Designing a nanobody against a PqqD family protein

The target is a PqqD family protein from Bacteriovoracales, or possibly one domain of it: MKIDLNKDVVYFMDEETLVITDLNADAKAYRVSGSLAKFSYELFQGNSTFTKLSKKFKEDEVKQLKSFLKDLESLSILRLSESAD

The starting nanobody, numbered sequentially along its chain: QVQLQESGGGLVQAGGSLRLSCAASGHIFSSRDMGWFRQAPGKEREFVGAISRYISFTSYADSVKDRFTISRDNAKNTVYLEMNNLKPEDTAVYYCAAERPDRFGGDSPEDYEYWGQGTQVTVSS

Predicted complex (target, then binder):
Amino acid sequence: MKIDLNKDVVYFMDEETLVITDLNADAKAYRVSGSLAKFSYELFQGNSTFTKLSKKFKEDEVKQLKSFLKDLESLSILRLSESAD
Amino acid sequence: QVQLQESGGGLVQAGGSLRLSCAASGHIFSSRDMGWFRQAPGKEREFVGAISRYISFTSYADSVKDRFTISRDNAKNTVYLEMNNLKPEDTAVYYCAAERPDRFGGDSPEDYEYWGQGTQVTVSS
């Protein structure tokens, strides 16, 4: 699984919270907390892959990470592709 | 009108078990993470746990981890809180809540926008 962040989306960490802003949607902002925030920040940086970052999580947690990314895709934050990553 | 309705509270002895139910409107249930909070007298409302809107991924407060289980029945638009090995400090009003659509993984009351009326759980020693 590979992700492509939408080019008009900006993000940053506010302490332990990942803030994602969609500049094309009147700067609508989303706040992500907990382990989802840390995982997503590292994934968005582009220095690692979903497969590598998810190795330290249990199978049930990996399912939730995928479900969360599909939520972000449905919000037009990113695109998911089925490439081997 | 009423969007979330808790049931199943009551009096139980320490070490006992109790299962709470939260019936939600289908529109809310299908579009929001669902959470459980509790509030003891004179205390702030605290996070108990939550379940993902798409699959059965759950998260829990440390104080209830391994004792409480959250599950969902999508056919009934219902979320459950199964409480085992109950302790007197679990005594509280328990609230079901639906997370704001722009929040993910939130464990604070401000991350939630719809709330049930609450159901009382009393654990006697």

Every structure and binding outcome here is a computed prediction, and none has been measured.

In the binder's CDR2, Phe57 packs against target Glu61 and Gln64, while in CDR3, Arg103 lies against target Arg31. Would Phe57His with Arg103Glu strengthen the predicted grip? No, it weakens greatly. The mutant has no reliable modelled position on the target, so neither mutation can be singled out, although glutamate might seem a natural partner for Arg31.

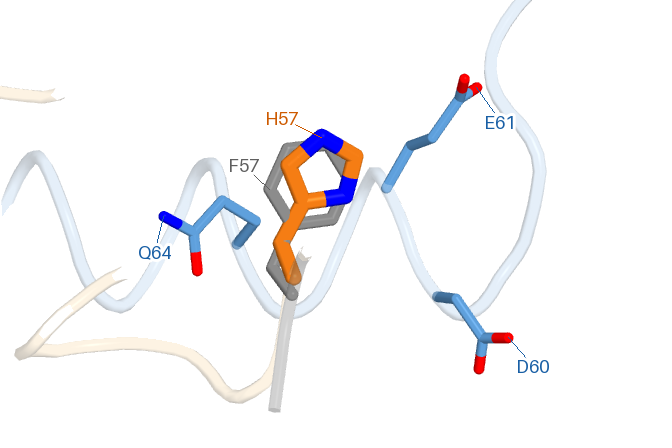
Phe57His overlaid on the earlier pose near target Asp60, Glu61 and Gln64, with the old side chain gray, the new one orange and target residues blue. In every panel, a dashed line is a polar contact in that particular model; only those that persist from model to model count as bonds in the text.

Binder Ser52 in CDR2 only grazes target Gln64. Does Ser52Ile bring about stronger predicted binding than the parent sequence, the best design so far? No, binding falls sharply, and the placement becomes uncertain. A branched, oily side chain may fit poorly where a small polar one sat.

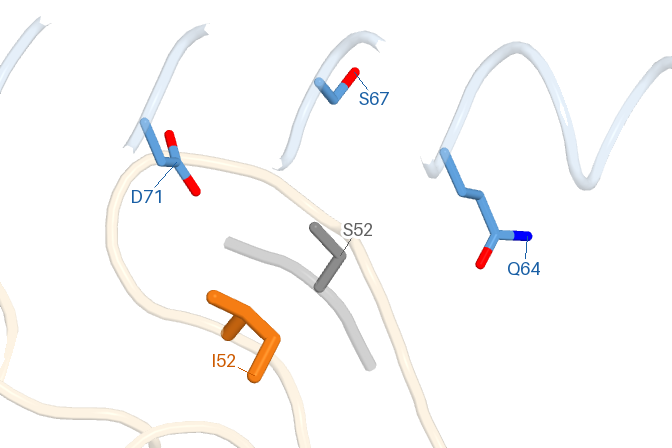
Ser52Ile near target Gln64, Ser67 and Asp71.

Binder Arg53 makes no lasting contact with the target. With Arg53Ser, is predicted binding increased, decreased or unchanged? Greatly decreased, again without a dependable pose. Contacts do not explain this, but the arginine may help shape CDR2.

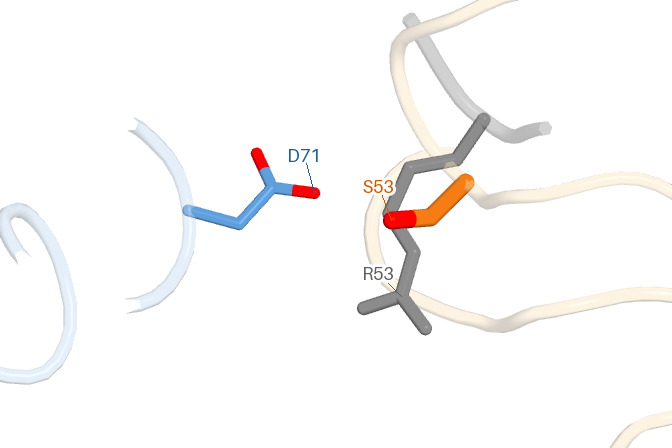
Arg53Ser near target Asp71.

Binder Tyr54 packs on Asp71, in a target helix, and hydrogen bonds to it. Would Tyr54Arg tighten the modelled grip? Yes, greatly, and this mutant becomes the parent sequence. Arginine still packs on Asp71, forms a salt bridge with it and hydrogen bonds to target Ser67. Binder Phe104 also reaches Asp71. The pairing of opposite charges probably drives the gain.

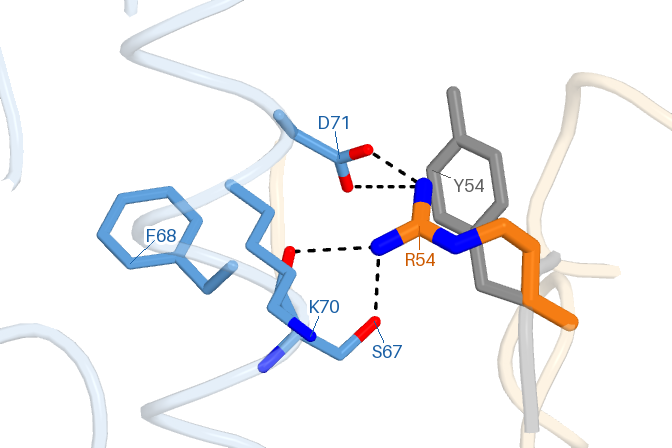
Tyr54Arg beside target Ser67, Phe68, Lys70 and Asp71.

Binder Arg54 now holds target Ser67 and Asp71. Does Arg54Glu give stronger predicted binding? No, far weaker. Both links vanish, a negative charge sits next to Asp71, and binder Ile55 leaves target Lys63. Repulsion is the likely cause.

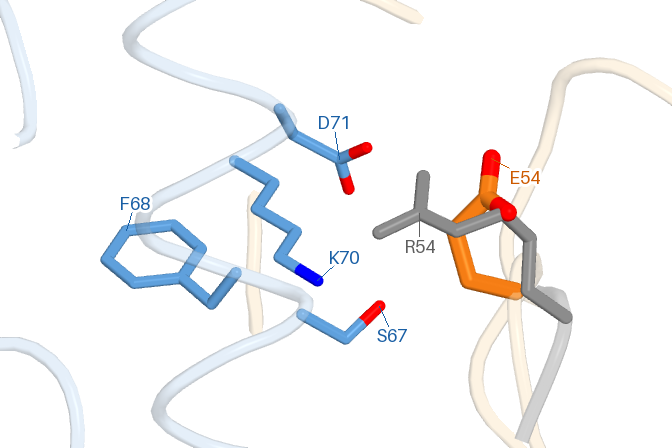
Arg54Glu beside target Ser67, Phe68, Lys70 and Asp71.

In the parent sequence, Arg53 brushes target Asp71, and Phe57 rests on target Asp60, Glu61 and Gln64. How does Arg53Tyr with Phe57Leu affect predicted binding? It decreases it greatly. Tyr53 finds no stable partner, and Leu57 keeps only Gln64. The smaller side chain at 57 covers less target surface, but losing Arg53 could matter as much.

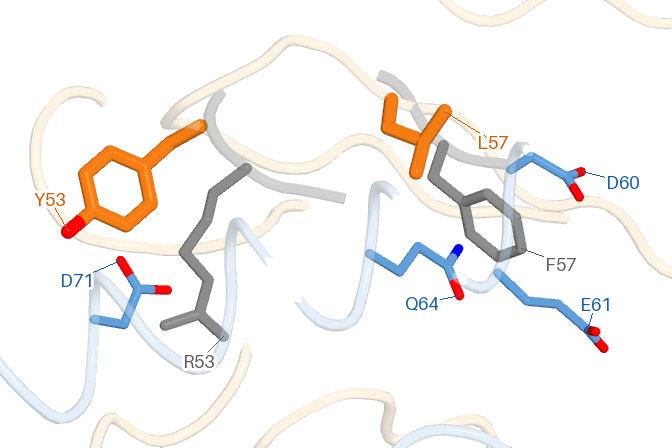
Phe57Leu and Arg53Tyr near target Asp60, Glu61, Gln64 and Asp71.

Binder Asp102 in CDR3 packs on Tyr30 and makes a backbone hydrogen bond with Arg31, both in a target strand. Would Asp102Phe strengthen the predicted hold? No, it weakens severely, and no convincing pose emerges. A bulky ring may disturb the close approach that backbone pairing requires.

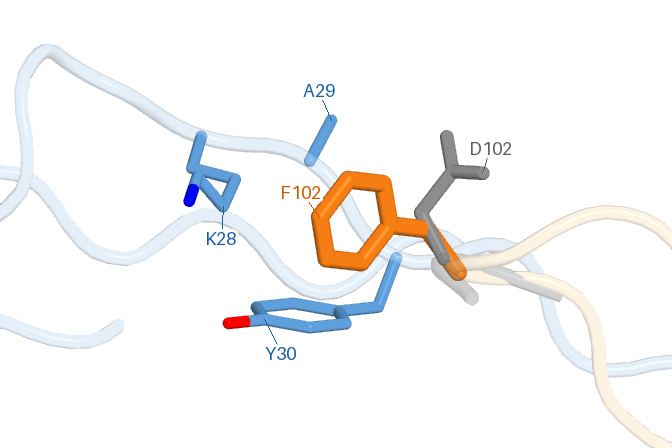
Asp102Phe near target Lys28, Ala29 and Tyr30.

Binder Arg54 bonds to target Ser67 and Asp71, Ile55 packs on target Lys63, Gln64 and Ser67, and Asp102 lies along the target strand. Do Arg54Tyr, Ile55Pro and Asp102Gly together improve on the parent's predicted binding? No, binding weakens. Tyr54 spreads across the helical face and hydrogen bonds to Asp71, Pro55 hardly meets Gln64, and binder Ser56 gains hydrogen bonds to Gln64. Gly102 keeps the backbone bond but loses Tyr30. That loss and the missing salt bridge may outweigh the gains.

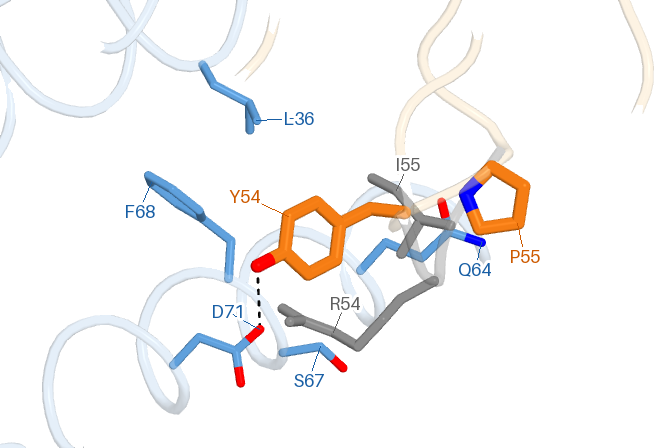
Arg54Tyr and Ile55Pro, with the old binder overlaid on the new pose, near target Leu36, Gln64, Ser67, Phe68 and Asp71.

Binder Asp102 touches target Tyr30 and Arg31, and Arg103 packs on Arg31 despite their shared positive charge. Does predicted binding rise, fall or hold with Asp102Asn and Arg103Ser? It falls. Asn102 keeps the old contacts and adds a hydrogen bond to the backbone of target Ala29, while Ser103 scarcely reaches Arg31. Arginine's packing may be worth more than its repulsion costs, or the charge at 102 may matter.

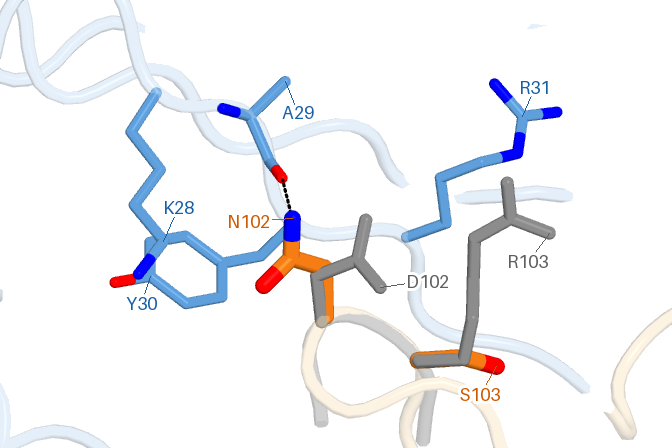
Asp102Asn and Arg103Ser along target Lys28, Ala29, Tyr30 and Arg31.

Binder Phe104 packs on target Tyr30, Val32, Phe68 and Asp71, and its backbone bonds to target Arg31 and Ser33. Would Phe104Trp strengthen the computed grip? Yes, and the mutation is kept. Tryptophan preserves all these contacts, reaches target Leu75 and hydrogen bonds to Asp71. Binder Asp102 also gains a salt bridge with target Lys28. The larger ring probably fills this mostly hydrophobic site between strand and helix more completely.

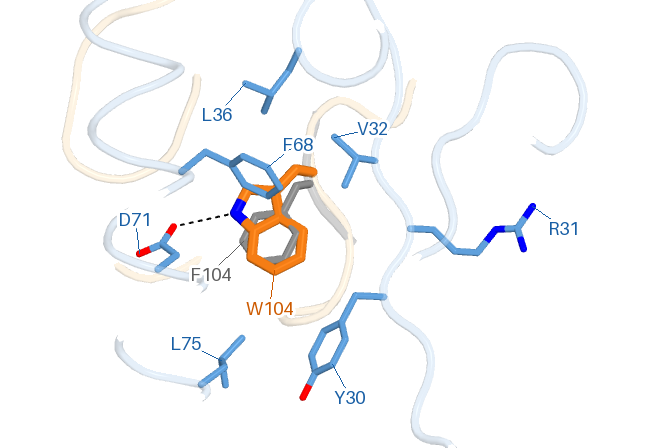
Phe104Trp among target Tyr30, Val32, Leu36, Phe68, Asp71 and Leu75.

Further along the binder's CDR3, Gly105 just skims target Ser33, and Asp107 has no consistent contact. Do Gly105Gln and Asp107Tyr bring about stronger predicted binding? Yes, and both enter the parent sequence. Gln105 packs on target Ser33 and Leu36 and hydrogen bonds to the Leu36 backbone, while Tyr107 also rests on Ser33. The pair seems to cover underused surface, though their shares cannot be separated.

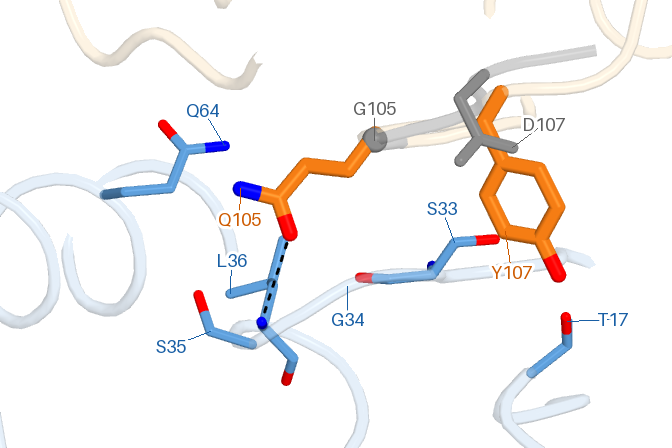
Gly105Gln and Asp107Tyr near target Thr17, Ser33, Leu36 and Gln64.

Binder Arg53 lightly touches target Asp71, while Arg54 bonds to both Asp71 and Ser67. What do Arg53Lys and Arg54Tyr do to predicted binding? They decrease it greatly. Lys53 takes over the salt bridge and Tyr54 packs broadly on the helix, but binder Trp104 and Gln105 lose their hydrogen bonds to target Asp71 and Leu36. Apparently a relocated salt bridge cannot make up for the original arrangement.

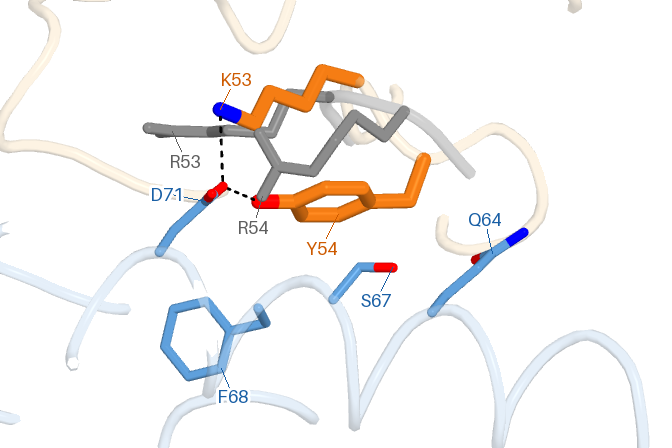
Arg54Tyr and Arg53Lys, with the old binder overlaid on the new pose, near target Gln64, Ser67, Phe68 and Asp71.

Binder Ser52 grazes target Gln64, and Tyr107 rests on target Ser33. Would Ser52Asn with Tyr107Ser firm up the predicted grip? No, it loosens greatly. Asn52 still only grazes Gln64, and Ser107 loses touch with the target, although binder Gln105 gains a hydrogen bond to the backbone of target Ser35. Either the missing ring or the larger residue at 52 could be responsible.

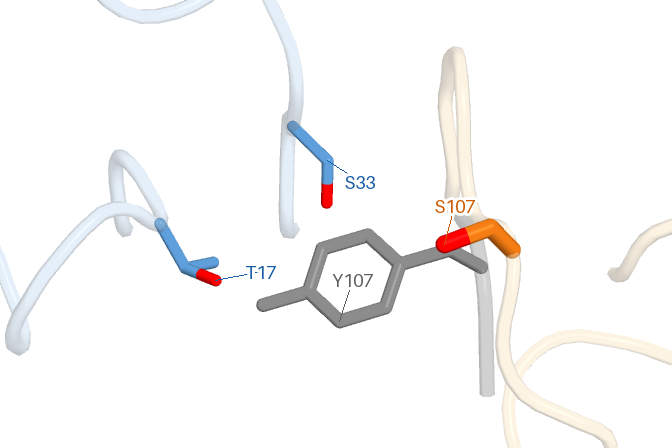
Tyr107Ser near target Thr17 and Ser33.

Binder Arg54 supplies a hydrogen bond to target Ser67 and a salt bridge to Asp71. Does Arg54Tyr alone yield stronger predicted binding than the parent sequence? No, binding weakens. Tyrosine packs on target Gln64, Ser67, Phe68 and Asp71 and hydrogen bonds to Asp71, while binder Trp104 loses its own bond to that residue. In this setting, wider packing does not seem to repay the lost charge pair.

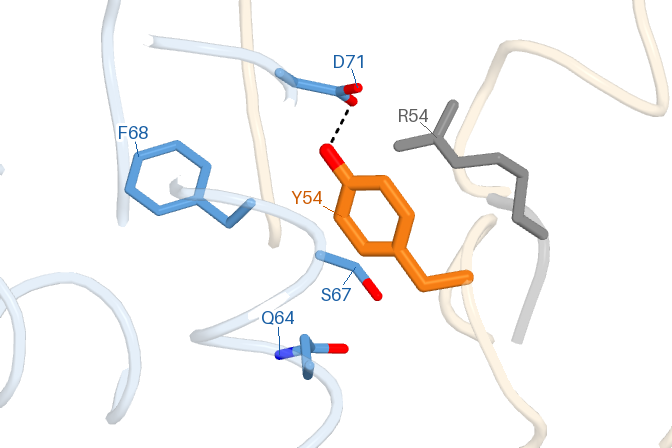
Arg54Tyr beside target Gln64, Ser67, Phe68 and Asp71.

Binder Arg53 has only glancing contact with target Asp71. Is predicted binding increased, decreased or unchanged by Arg53Lys alone? Greatly decreased, with no trustworthy pose. Positive charge is evidently not enough, which suggests a structural role for arginine's shape or hydrogen bonding.

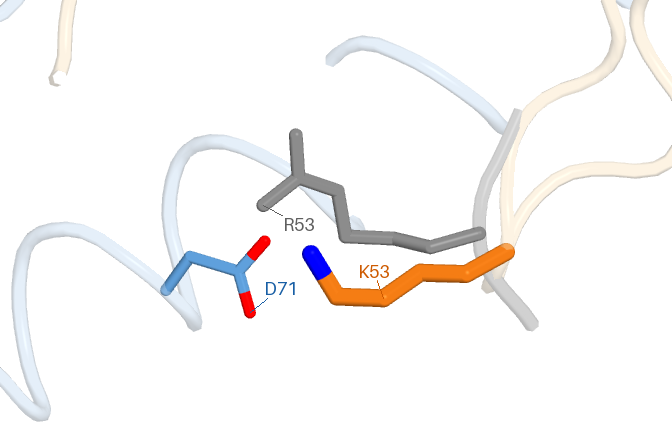
Arg53Lys overlaid on the earlier pose near target Asp71.

Binder Ser52 sits just within reach of target Gln64, and Arg54 links target Ser67 and Asp71. Would Ser52Leu with Arg54Trp strengthen the modelled hold? No, it weakens greatly. Leu52 packs on Gln64, and Trp54 covers the helix and hydrogen bonds to Asp71, but the salt bridge and binder Trp104's bond to Asp71 disappear. The added bulk may fit poorly, on top of those losses.

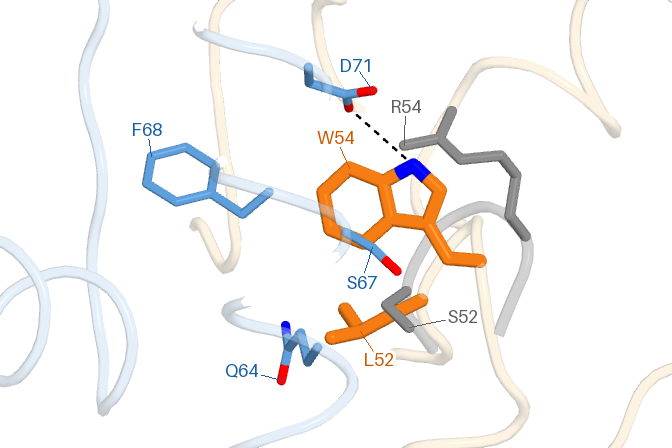
Arg54Trp and Ser52Leu near target Gln64, Ser67, Phe68 and Asp71.

The parent's Ser52 skims target Gln64, Arg54 holds target Ser67 and Asp71, and Tyr107 covers target Ser33. Do Ser52Phe, Arg54Thr and Tyr107Lys produce stronger predicted binding? No, far weaker. Phe52 packs on target Leu36, Gln64 and Phe68, but Thr54 hardly reaches Ser67 and Lys107 makes no lasting contact. One new patch of packing probably cannot replace two lost footholds.

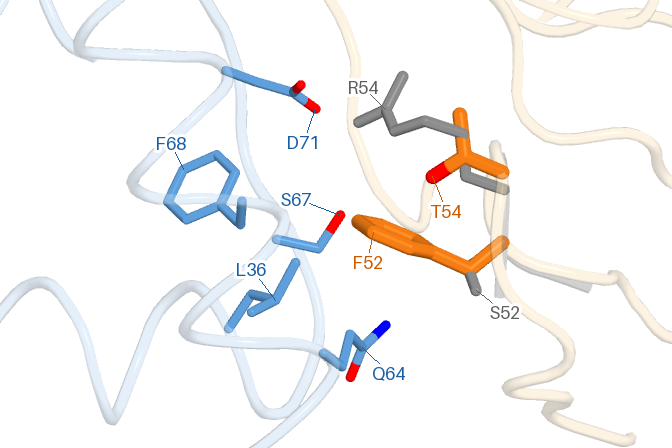
Ser52Phe and Arg54Thr near target Leu36, Gln64, Ser67, Phe68 and Asp71.

Binder Gln105 packs on target Ser33 and Leu36 and bonds to the Leu36 backbone. Which way, if any, does Gln105Phe move predicted binding? Down. The ring packs on target Gln64 instead, and binder Trp104 trades packing on Leu36 for Asp71. Phenylalanine may be too large or rigid to settle against Ser33 and Leu36.

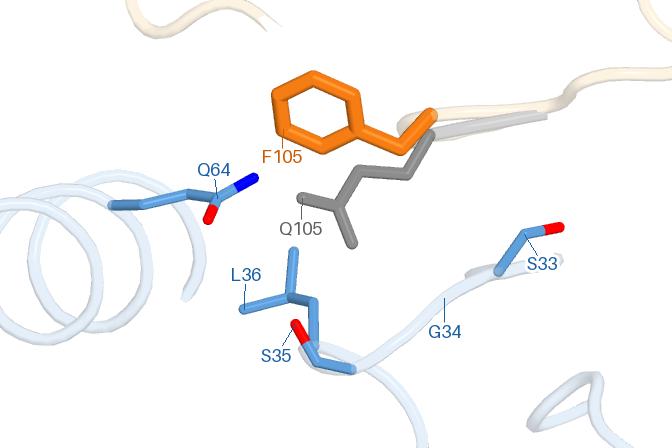
Gln105Phe near target Ser33, Leu36 and Gln64.

Binder Arg54 bonds to target Ser67 and Asp71, Ile55 packs on target Lys63 and Gln64, and Gln105 lies against target Ser33 and Leu36. Would Arg54Tyr, Ile55Pro and Gln105Leu together strengthen the predicted grip? Yes, and all three are kept. Tyr54 packs on target Leu36, Gln64, Ser67 and Phe68 and hydrogen bonds to Asp71, though binder Trp104 loses its bond there. Leu105 keeps the packing on Ser33 and Leu36, and binder Phe57 also reaches Leu36. Pro55 makes little contact, but binder Ser56 hydrogen bonds to Gln64, as it did in the earlier proline mutant. Proline may reshape CDR2 while hydrophobic side chains gather around Leu36. Since Arg54Tyr alone lowers predicted binding, the gain seems to depend on its companions.

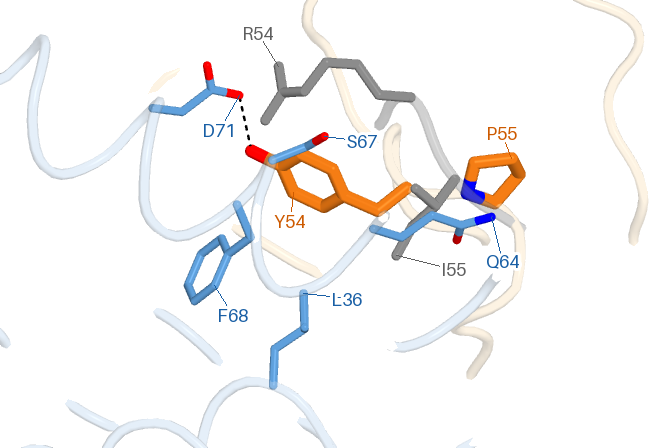
Arg54Tyr and Ile55Pro, with the old binder overlaid on the new pose, near target Leu36, Gln64, Ser67, Phe68 and Asp71.

This mutant is the best design overall, with a confidently modelled interface and far stronger predicted binding than the start. It carries Ile55Pro, Phe104Trp, Gly105Leu and Asp107Tyr, with tyrosine restored at 54.

Its sequence is: QVQLQESGGGLVQAGGSLRLSCAASGHIFSSRDMGWFRQAPGKEREFVGAISRYPSFTSYADSVKDRFTISRDNAKNTVYLEMNNLKPEDTAVYYCAAERPDRWLGYSPEDYEYWGQGTQVTVSS

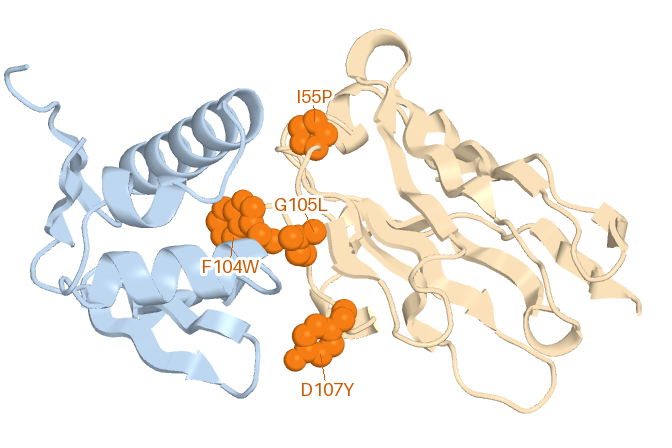
The final complex, with the target pale blue, the binder pale orange and side chains that differ from the start as orange spheres.

The predictions favor a binder that pairs its CDR3 backbone with target Arg31 and Ser33 and places a large aromatic, best of those tried Trp104, against target Tyr30, Val32, Leu36, Phe68, Leu72 and Leu75. Around it, they favor Asp102 near target Lys28, Arg103 against target Arg31, a medium-sized side chain such as leucine or glutamine at 105, and Tyr107 over target Ser33.

In CDR2, they favor a partner for target Asp71 at position 54: arginine for a salt bridge, or tyrosine when accompanied by Pro55 and Leu105. In the latter arrangement, binder Ser56 bonds to target Gln64, and binder Phe57 packs on the target's Leu36, Phe57, Glu61 and Leu65. They disfavor negative charge at 54 and phenylalanine at 102 or 105. They also favor leaving binder Ser52 and Arg53 alone, since every mutant that changes either is predicted to bind far more weakly, however little these residues touch the target.